Fitting a nanobody to a VapC family toxin

A protein surface that mixes greasy and charged side chains poses a double problem: a binder has to cover the hydrocarbon closely without stranding a charge away from water. Such was this largely helical site on a VapC family toxin, from a type II toxin-antitoxin system of Bacteroidota. Every structure and outcome here was a computer's prediction, and none was measured at the bench.

The target sequence: MEQRYLIDTNVIIDNFGNKLTEKGKMLLYSVDVIISAVTKIELLGWMNATEMQLLPLYAFIDIATILPIDDAVIEKTITIRQTKKIALGDAIISATALVHNLTIISRNTSDFKNIDNLMVVNPYED

The starting nanobody: DVQLQASGGGSVQAGGSLRLSCVASQNISDFYILGWYRQVPGSQRERVALIFGIRGSYAGSVEGRFTISRDNAKNSIYLQMNNLKPEDSAVYYCRAIGEGDYWGQGTQVTVSS

The predicted pose of the binder on its target:
Amino acid sequence: MEQRYLIDTNVIIDNFGNKLTEKGKMLLYSVDVIISAVTKIELLGWMNATEMQLLPLYAFIDIATILPIDDAVIEKTITIRQTKKIALGDAIISATALVHNLTIISRNTSDFKNIDNLMVVNPYED
Amino acid sequence: DVQLQASGGGSVQAGGSLRLSCVASQNISDFYILGWYRQVPGSQRERVALIFGIRGSYAGSVEGRFTISRDNAKNSIYLQMNNLKPEDSAVYYCRAIGEGDYWGQGTQVTVSS
């Protein structure tokens, strides 16, 4: 079975800044582009971003599947935050991945480590 | 500077097929997103198809009829257009987005009923 992924904001930013390893690029370019609504907000809600900085992000958003913060995600986010000390954005991303049975692609796997049943891969590790 | 050379346009009857090609002056692996847009006089350019890695995304009006593809070895992207309709008539432009935003010169597609 093909594993599906939820791509975290930092990985997308690092791709457009040429900071991913070759392995990270190969992974990112081989998977369906699925992101949280939180990730769209973080990418495009950039105060003082230049047109050149936003241009690739707009194009990227155009091809992405964007998963909403719906009732299922909200309820899962609430449960996570009742049991773990975690930033709201990370909780929503975790909940989105759990609700949709997705593995998170993120640089900061430690931020997600203690959430039950959550799978995370770091594209910077060999 | 990046140059994009679009070709393959022409005139066809409705129901026919055309294949557009766009050749880049540098490795297309250097770009994040590649695609095809089209423009009818008096209108804005509209997205037809984009490709990121191996995944294509399509405008609803062309989904199921058009296929975008890439050949990194030939520095080329393609648009296979099947079951063409008169409303597909437009100038088709390829686009490459990386550290900059680059457009080809366009190629005319005319579909007669």

Numbering runs sequentially along each chain, with no antibody scheme. Each round made swaps in the binder's parent sequence, the best so far, which changed only when a variant beat it.

We began in CDR2 with G53S and R55I. The glycine grazed target Y29, and the arginine formed a salt bridge with target D32. As for this pair, the binder ended up with worse predicted binding. No reliable pose emerged. Losing the charge pair or crowding the glycine's spot could each have been responsible.

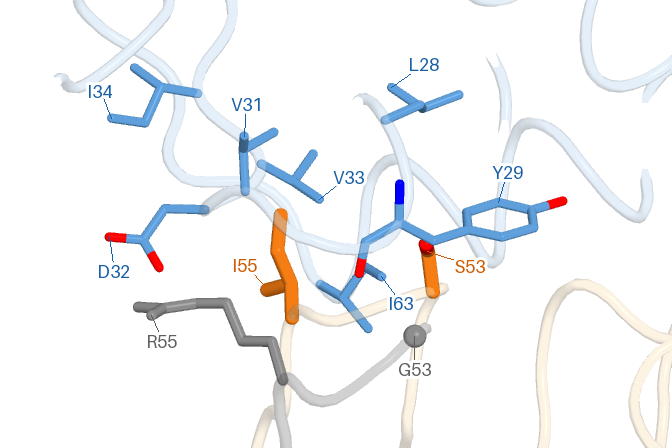
G53S and R55I laid onto the parent's pose near target Y29 and D32, with old side chains gray, new ones orange and target residues blue. These views use one predicted model apiece and draw its polar contacts as dashes; the text follows the consensus of the predictions, so the two can differ.

Round two combined R55K, at that same salt bridge, with R95M in CDR3, where arginine brushed target L55. When introduced, these swaps impaired predicted binding. The complex was too uncertain to interpret, so neither could be singled out.

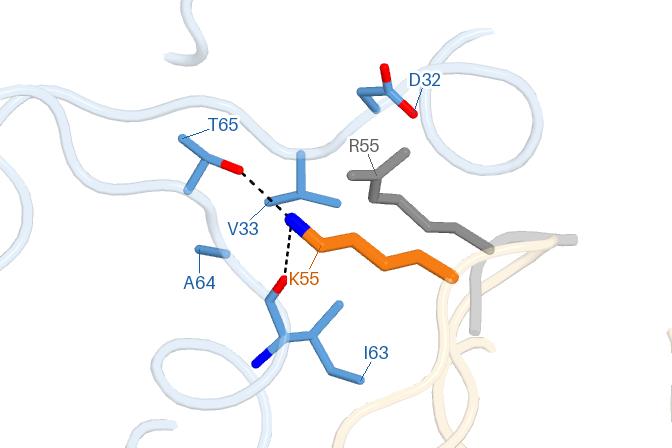
R55K near target D32, V33 and T65.

Next came Y32K and F52I. The CDR1 tyrosine hydrogen-bonded to the backbone of target F16 and lay against F16 and P56, while the phenylalanine nestled among target L28, Y29, V33, F60 and I63. Predicted affinity stood below the parent's, with no dependable pose. Removing both rings probably cost too much greasy contact.

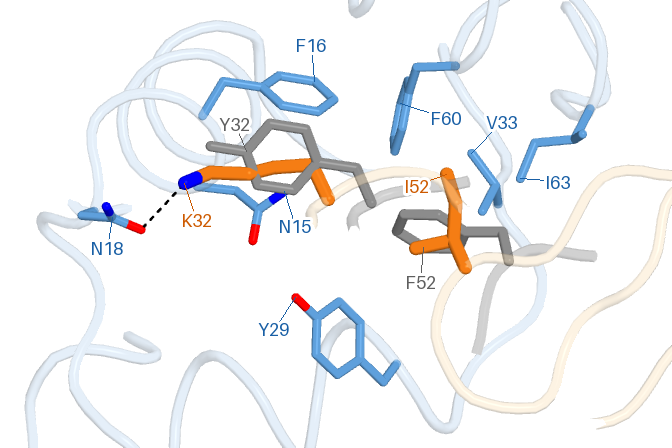
Y32K and F52I near target F16, Y29 and F60.

I33R replaced a CDR1 side chain resting on target A59 and F60. I'd call it a loser for predicted binding. The binder found no convincing placement, plausibly because a charge had been pushed into a nonpolar patch.

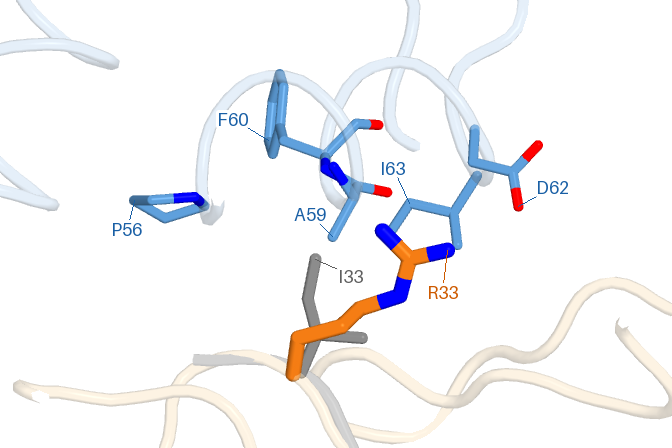
I33R laid onto the parent's pose near target A59 and F60.

I97P altered a CDR3 residue leaning on target P56. Upon this swap, the complex was predicted to form less readily, and its geometry became uncertain. Proline may have bent the loop or withdrawn a useful contact.

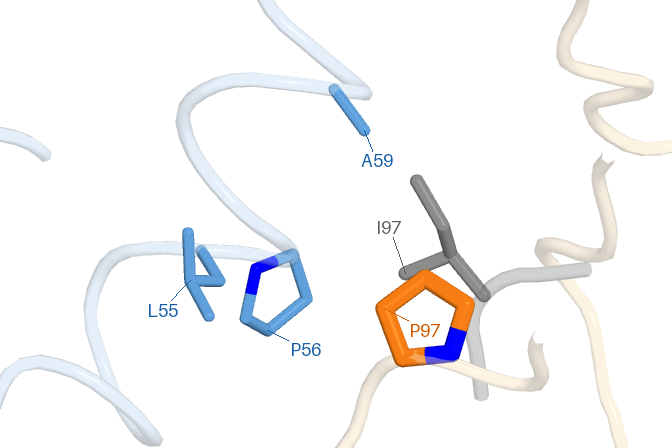
I97P near target L55, P56 and A59.

Round six tried G100I, where glycine only skimmed target M52. As for this swap, modelled binding ended up about as before. Isoleucine also just skimmed M52, so the added bulk apparently found little to grip.

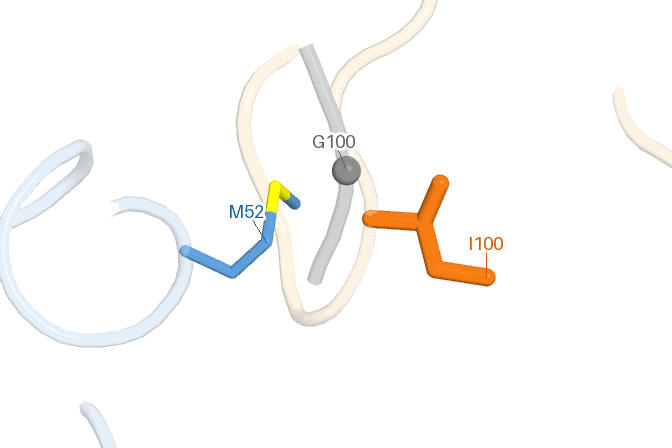
G100I near target M52.

L50M changed a leucine lying against target D62 and I63. Once introduced, it had no appreciable effect on predicted binding. Methionine kept I63 and traded D62 for A59, seemingly an even exchange.

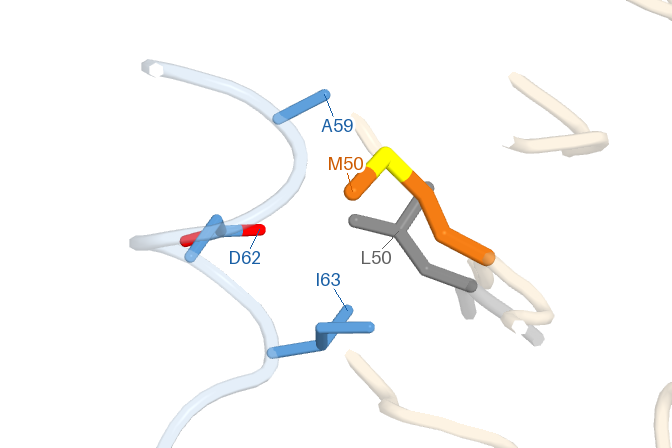
L50M near target A59, D62 and I63.

Round eight paired R55K with S57G. The arginine bridged to target D32, and the serine rested on target I63. Computed affinity stood far above the parent's, and both swaps were carried forward. Lysine kept the salt bridge, reached target V33 and I63, and hydrogen-bonded to T65, while glycine hardly met I63. Binder Y32 gained a hydrogen bond to target N18, and binder I33 added target P56 and I63. Perhaps trimming the serine let the loop settle closer, though neither swap was tested alone. Round two's setback may therefore have come from R95M or from retaining the serine.

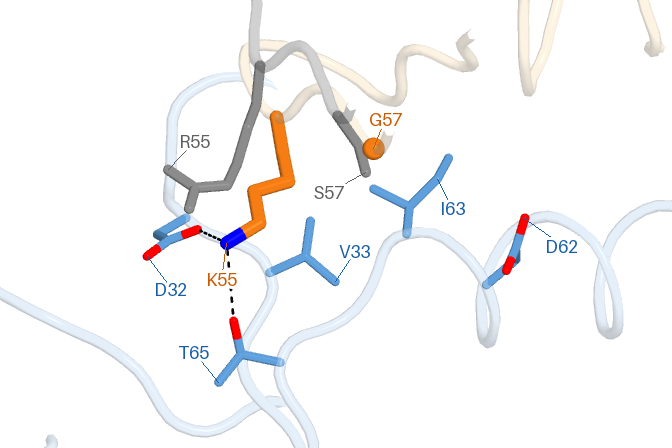
R55K and S57G near target D32, I63 and T65.

Then came F52L and G57R. The ring sat in the hydrophobic cluster around target F60, and the glycine grazed target I63. I'd call the pair a heavy loser for predicted binding. Of the ring's partners, leucine held only Y29. Arginine reached target I63 and T65, but the recent gains of binder Y32 and I33 vanished, suggesting that the binder had shifted.

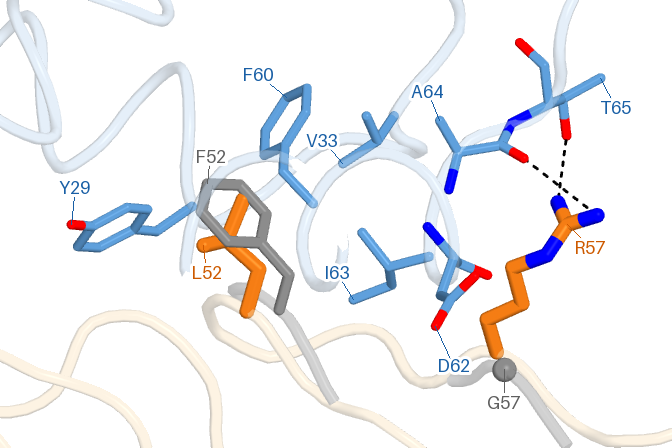
F52L and G57R near target Y29, F60, I63 and T65.

Round ten joined I33R to G100N. The isoleucine now covered target P56, A59, F60 and I63, while the glycine brushed target M52. Upon these swaps, the modelled complex formed far less readily, with no trustworthy pose. Arginine was the likelier cause, having already hurt on its own.

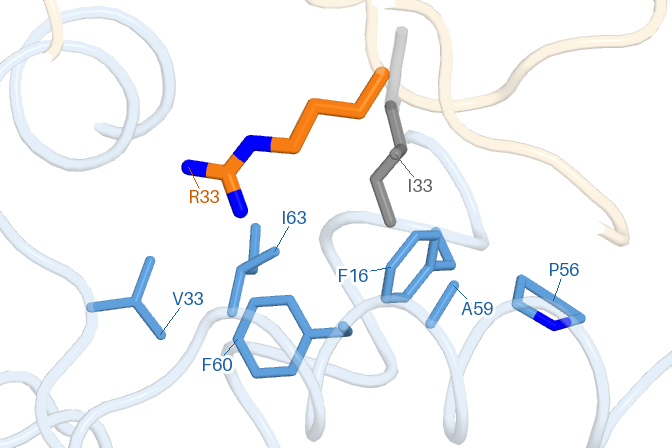
I33R near target P56, A59, F60 and I63.

I33Y addressed the same patch, together with D101E, whose aspartate lay against target L55. As for this combination, predicted binding ended up far worse. No pose was credible, and the effects of the larger, hydroxyl-bearing ring and the longer acid could not be separated.

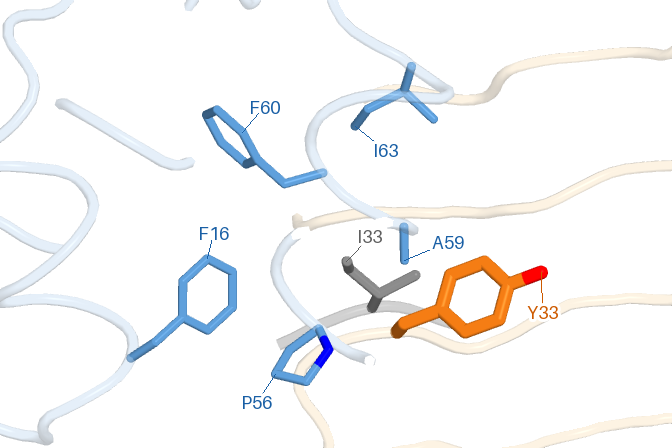
I33Y near target F16, A59 and F60.

E99P replaced a CDR3 glutamate in glancing contact with target N18 and M52. When introduced, it left predicted binding essentially unchanged and was not kept. Proline grazed the same residues, suggesting that the acid contributed little.

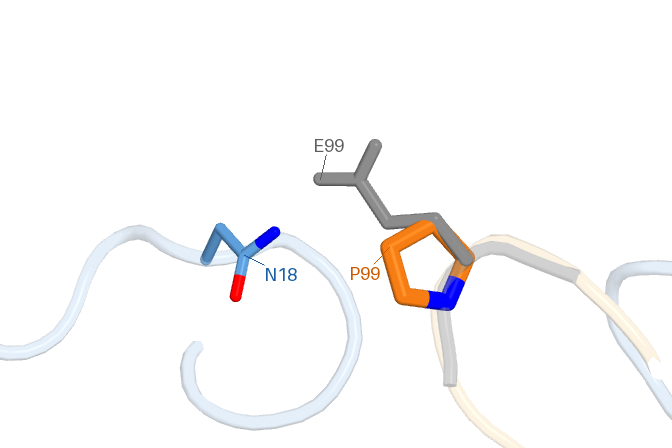
E99P near target N18.

G53I put a branched side chain where glycine just met target Y29. Predicted affinity stood far below the parent's, and no clear pose formed. Together with round one, this suggested that the position lacked room for a side chain or needed glycine's backbone freedom.

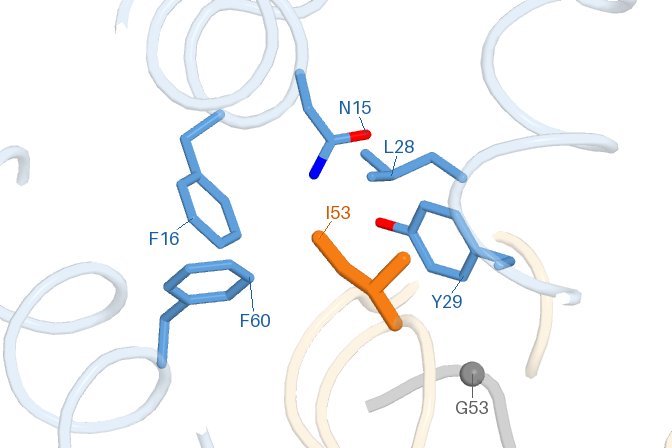
G53I laid onto the parent's pose near target L28, Y29 and F60.

S29F changed a CDR1 serine that had no lasting contact with the target. I'd call it a winner for predicted binding, and it entered the parent sequence. The phenylalanine made no steady contact either, but binder F31, I33 and F52 picked up target K25, F16 and N15, respectively. Meanwhile binder Y32 lost its packing on target F16 and its bond to N18, and binder I33 lost target I63. The benefit was presumably indirect, through a reshaped CDR1.

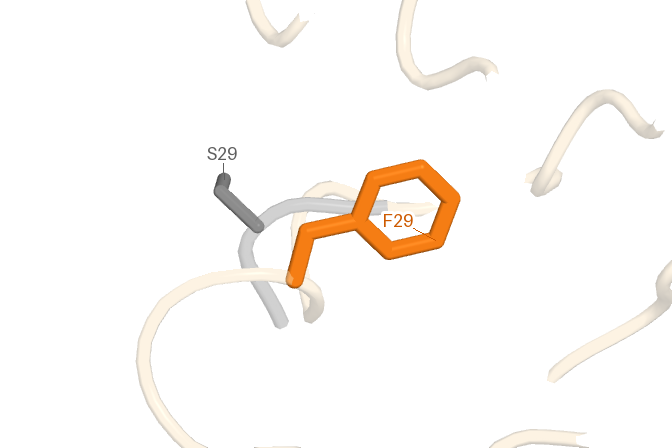
S29F, with no target residue close enough to draw.

G56N replaced a glycine on the fringe of target I63. Upon this swap, the complex was predicted to form about as readily. Asparagine stayed equally peripheral, and small contact gains and losses elsewhere apparently cancelled.

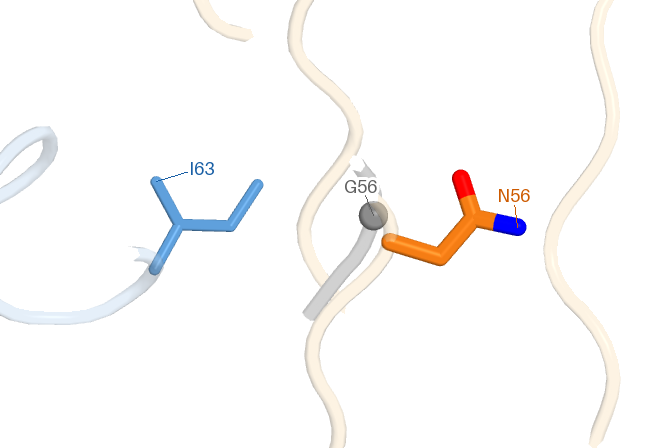
G56N near target I63.

Round sixteen tried F52L alone, with the ring now against target N15, F16, L28 and F60. As for this swap, the binder ended up with much the same expected binding. Leucine lay on target Y29 and F60, while binder E99 gained a hydrogen bond to target N18. A ring thus seemed dispensable here, which cast suspicion on G57R in round nine, although the parent had since changed.

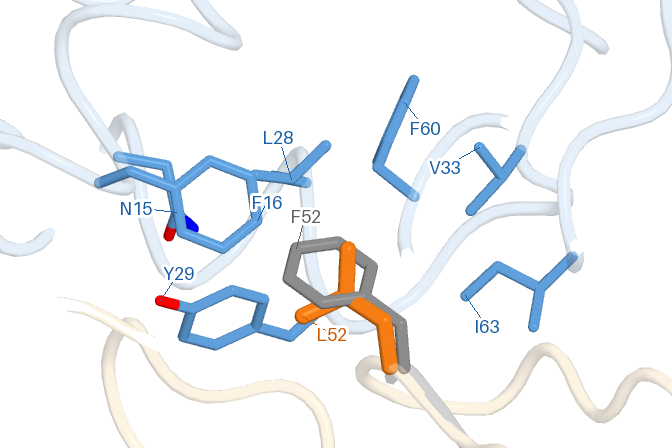
F52L near target L28, Y29 and F60.

I54W came with G98M. The isoleucine lay on target S30 and V31 and shared a backbone hydrogen bond with Y29; the glycine skimmed target F16, M52 and P56. When introduced, the pair severely impaired predicted binding. Tryptophan kept the backbone bond but packed on Y29 instead, and methionine found no steady partner. Binder K55 lost target I63 and T65, and binder F31 lost target K25. Either bulky newcomer might have disturbed the fit.

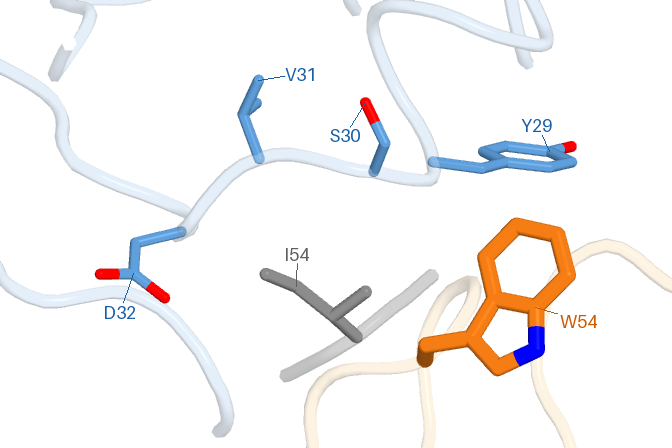
I54W near target Y29, S30 and V31.

I33F replaced the isoleucine lying across target F16, P56, A59 and F60. Computed affinity stood about level with the parent's. The ring kept those partners and added I63, and binder Y32 regained its hydrogen bonds, though other contacts slipped, including binder I97 on target P56. The patch seemed to accept nonpolar bulk, pointing to tyrosine's hydroxyl or D101E as the trouble in round eleven.

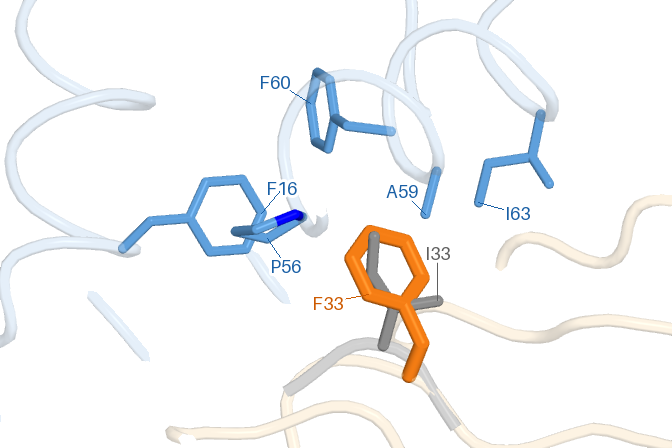
I33F near target F16, A59, F60 and I63.

E99P returned, now alongside S29F, with the glutamate grazing target F16, G17, N18 and M52. I'd call it a winner for predicted binding this time, and it was kept. Proline only brushed F16, N18 and M52, so contacts did not explain the gain. Stiffening CDR3 may have paid off only once CDR1 had changed.

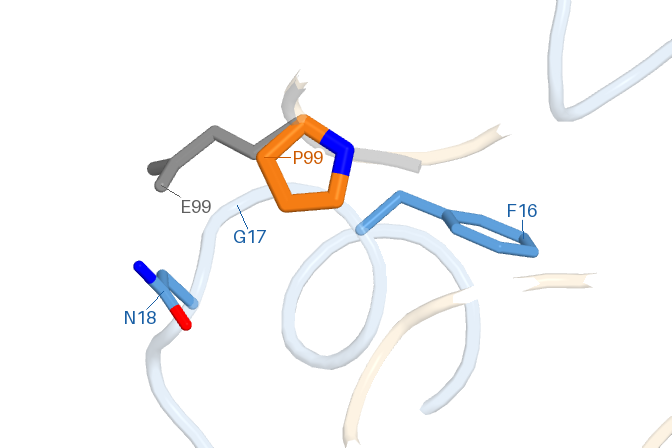
E99P near target F16, G17 and N18.

That made the best design overall, carrying S29F, R55K, S57G and E99P, with a confidently modelled interface and far better predicted binding than the start.

Its sequence: DVQLQASGGGSVQAGGSLRLSCVASQNIFDFYILGWYRQVPGSQRERVALIFGIKGGYAGSVEGRFTISRDNAKNSIYLQMNNLKPEDSAVYYCRAIGPGDYWGQGTQVTVSS

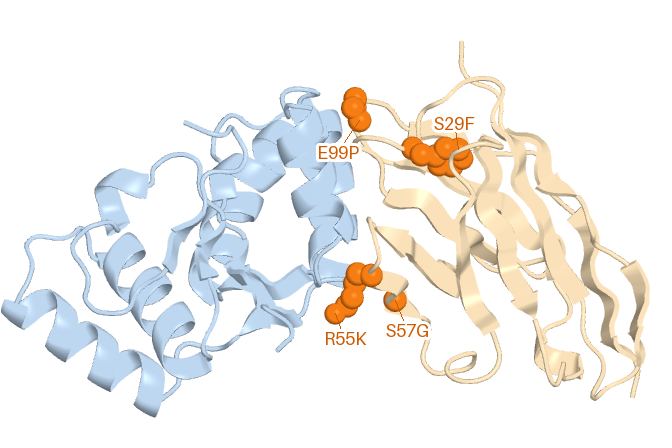
The final complex, target pale blue and binder pale orange, with side chains that differ from the start as orange spheres.

So what did this target want? The predictions favored a nonpolar center, with isoleucine or phenylalanine at binder position 33, phenylalanine or leucine at 52, and leucine or methionine at 50, together covering target F16, Y29, A59, F60 and I63. Beside them, binder I54 held the backbone of target Y29, binder F31 lay against target N15 and K25, and binder I97 covered target L55 and P56.

Around the rim, the models favored complementary charges: binder K55, accompanied by G57, against target D32, with binder R47 and D30, both untested, against target D62 and K25. They also favored F29 and, in its company, P99, probably for loop shape. The swaps they most clearly disfavored were arginine at binder position 33, isoleucine in place of G53 and proline at 97, while extra bulk at 54, 57 or 98 remained suspect, having been tried only in pairs.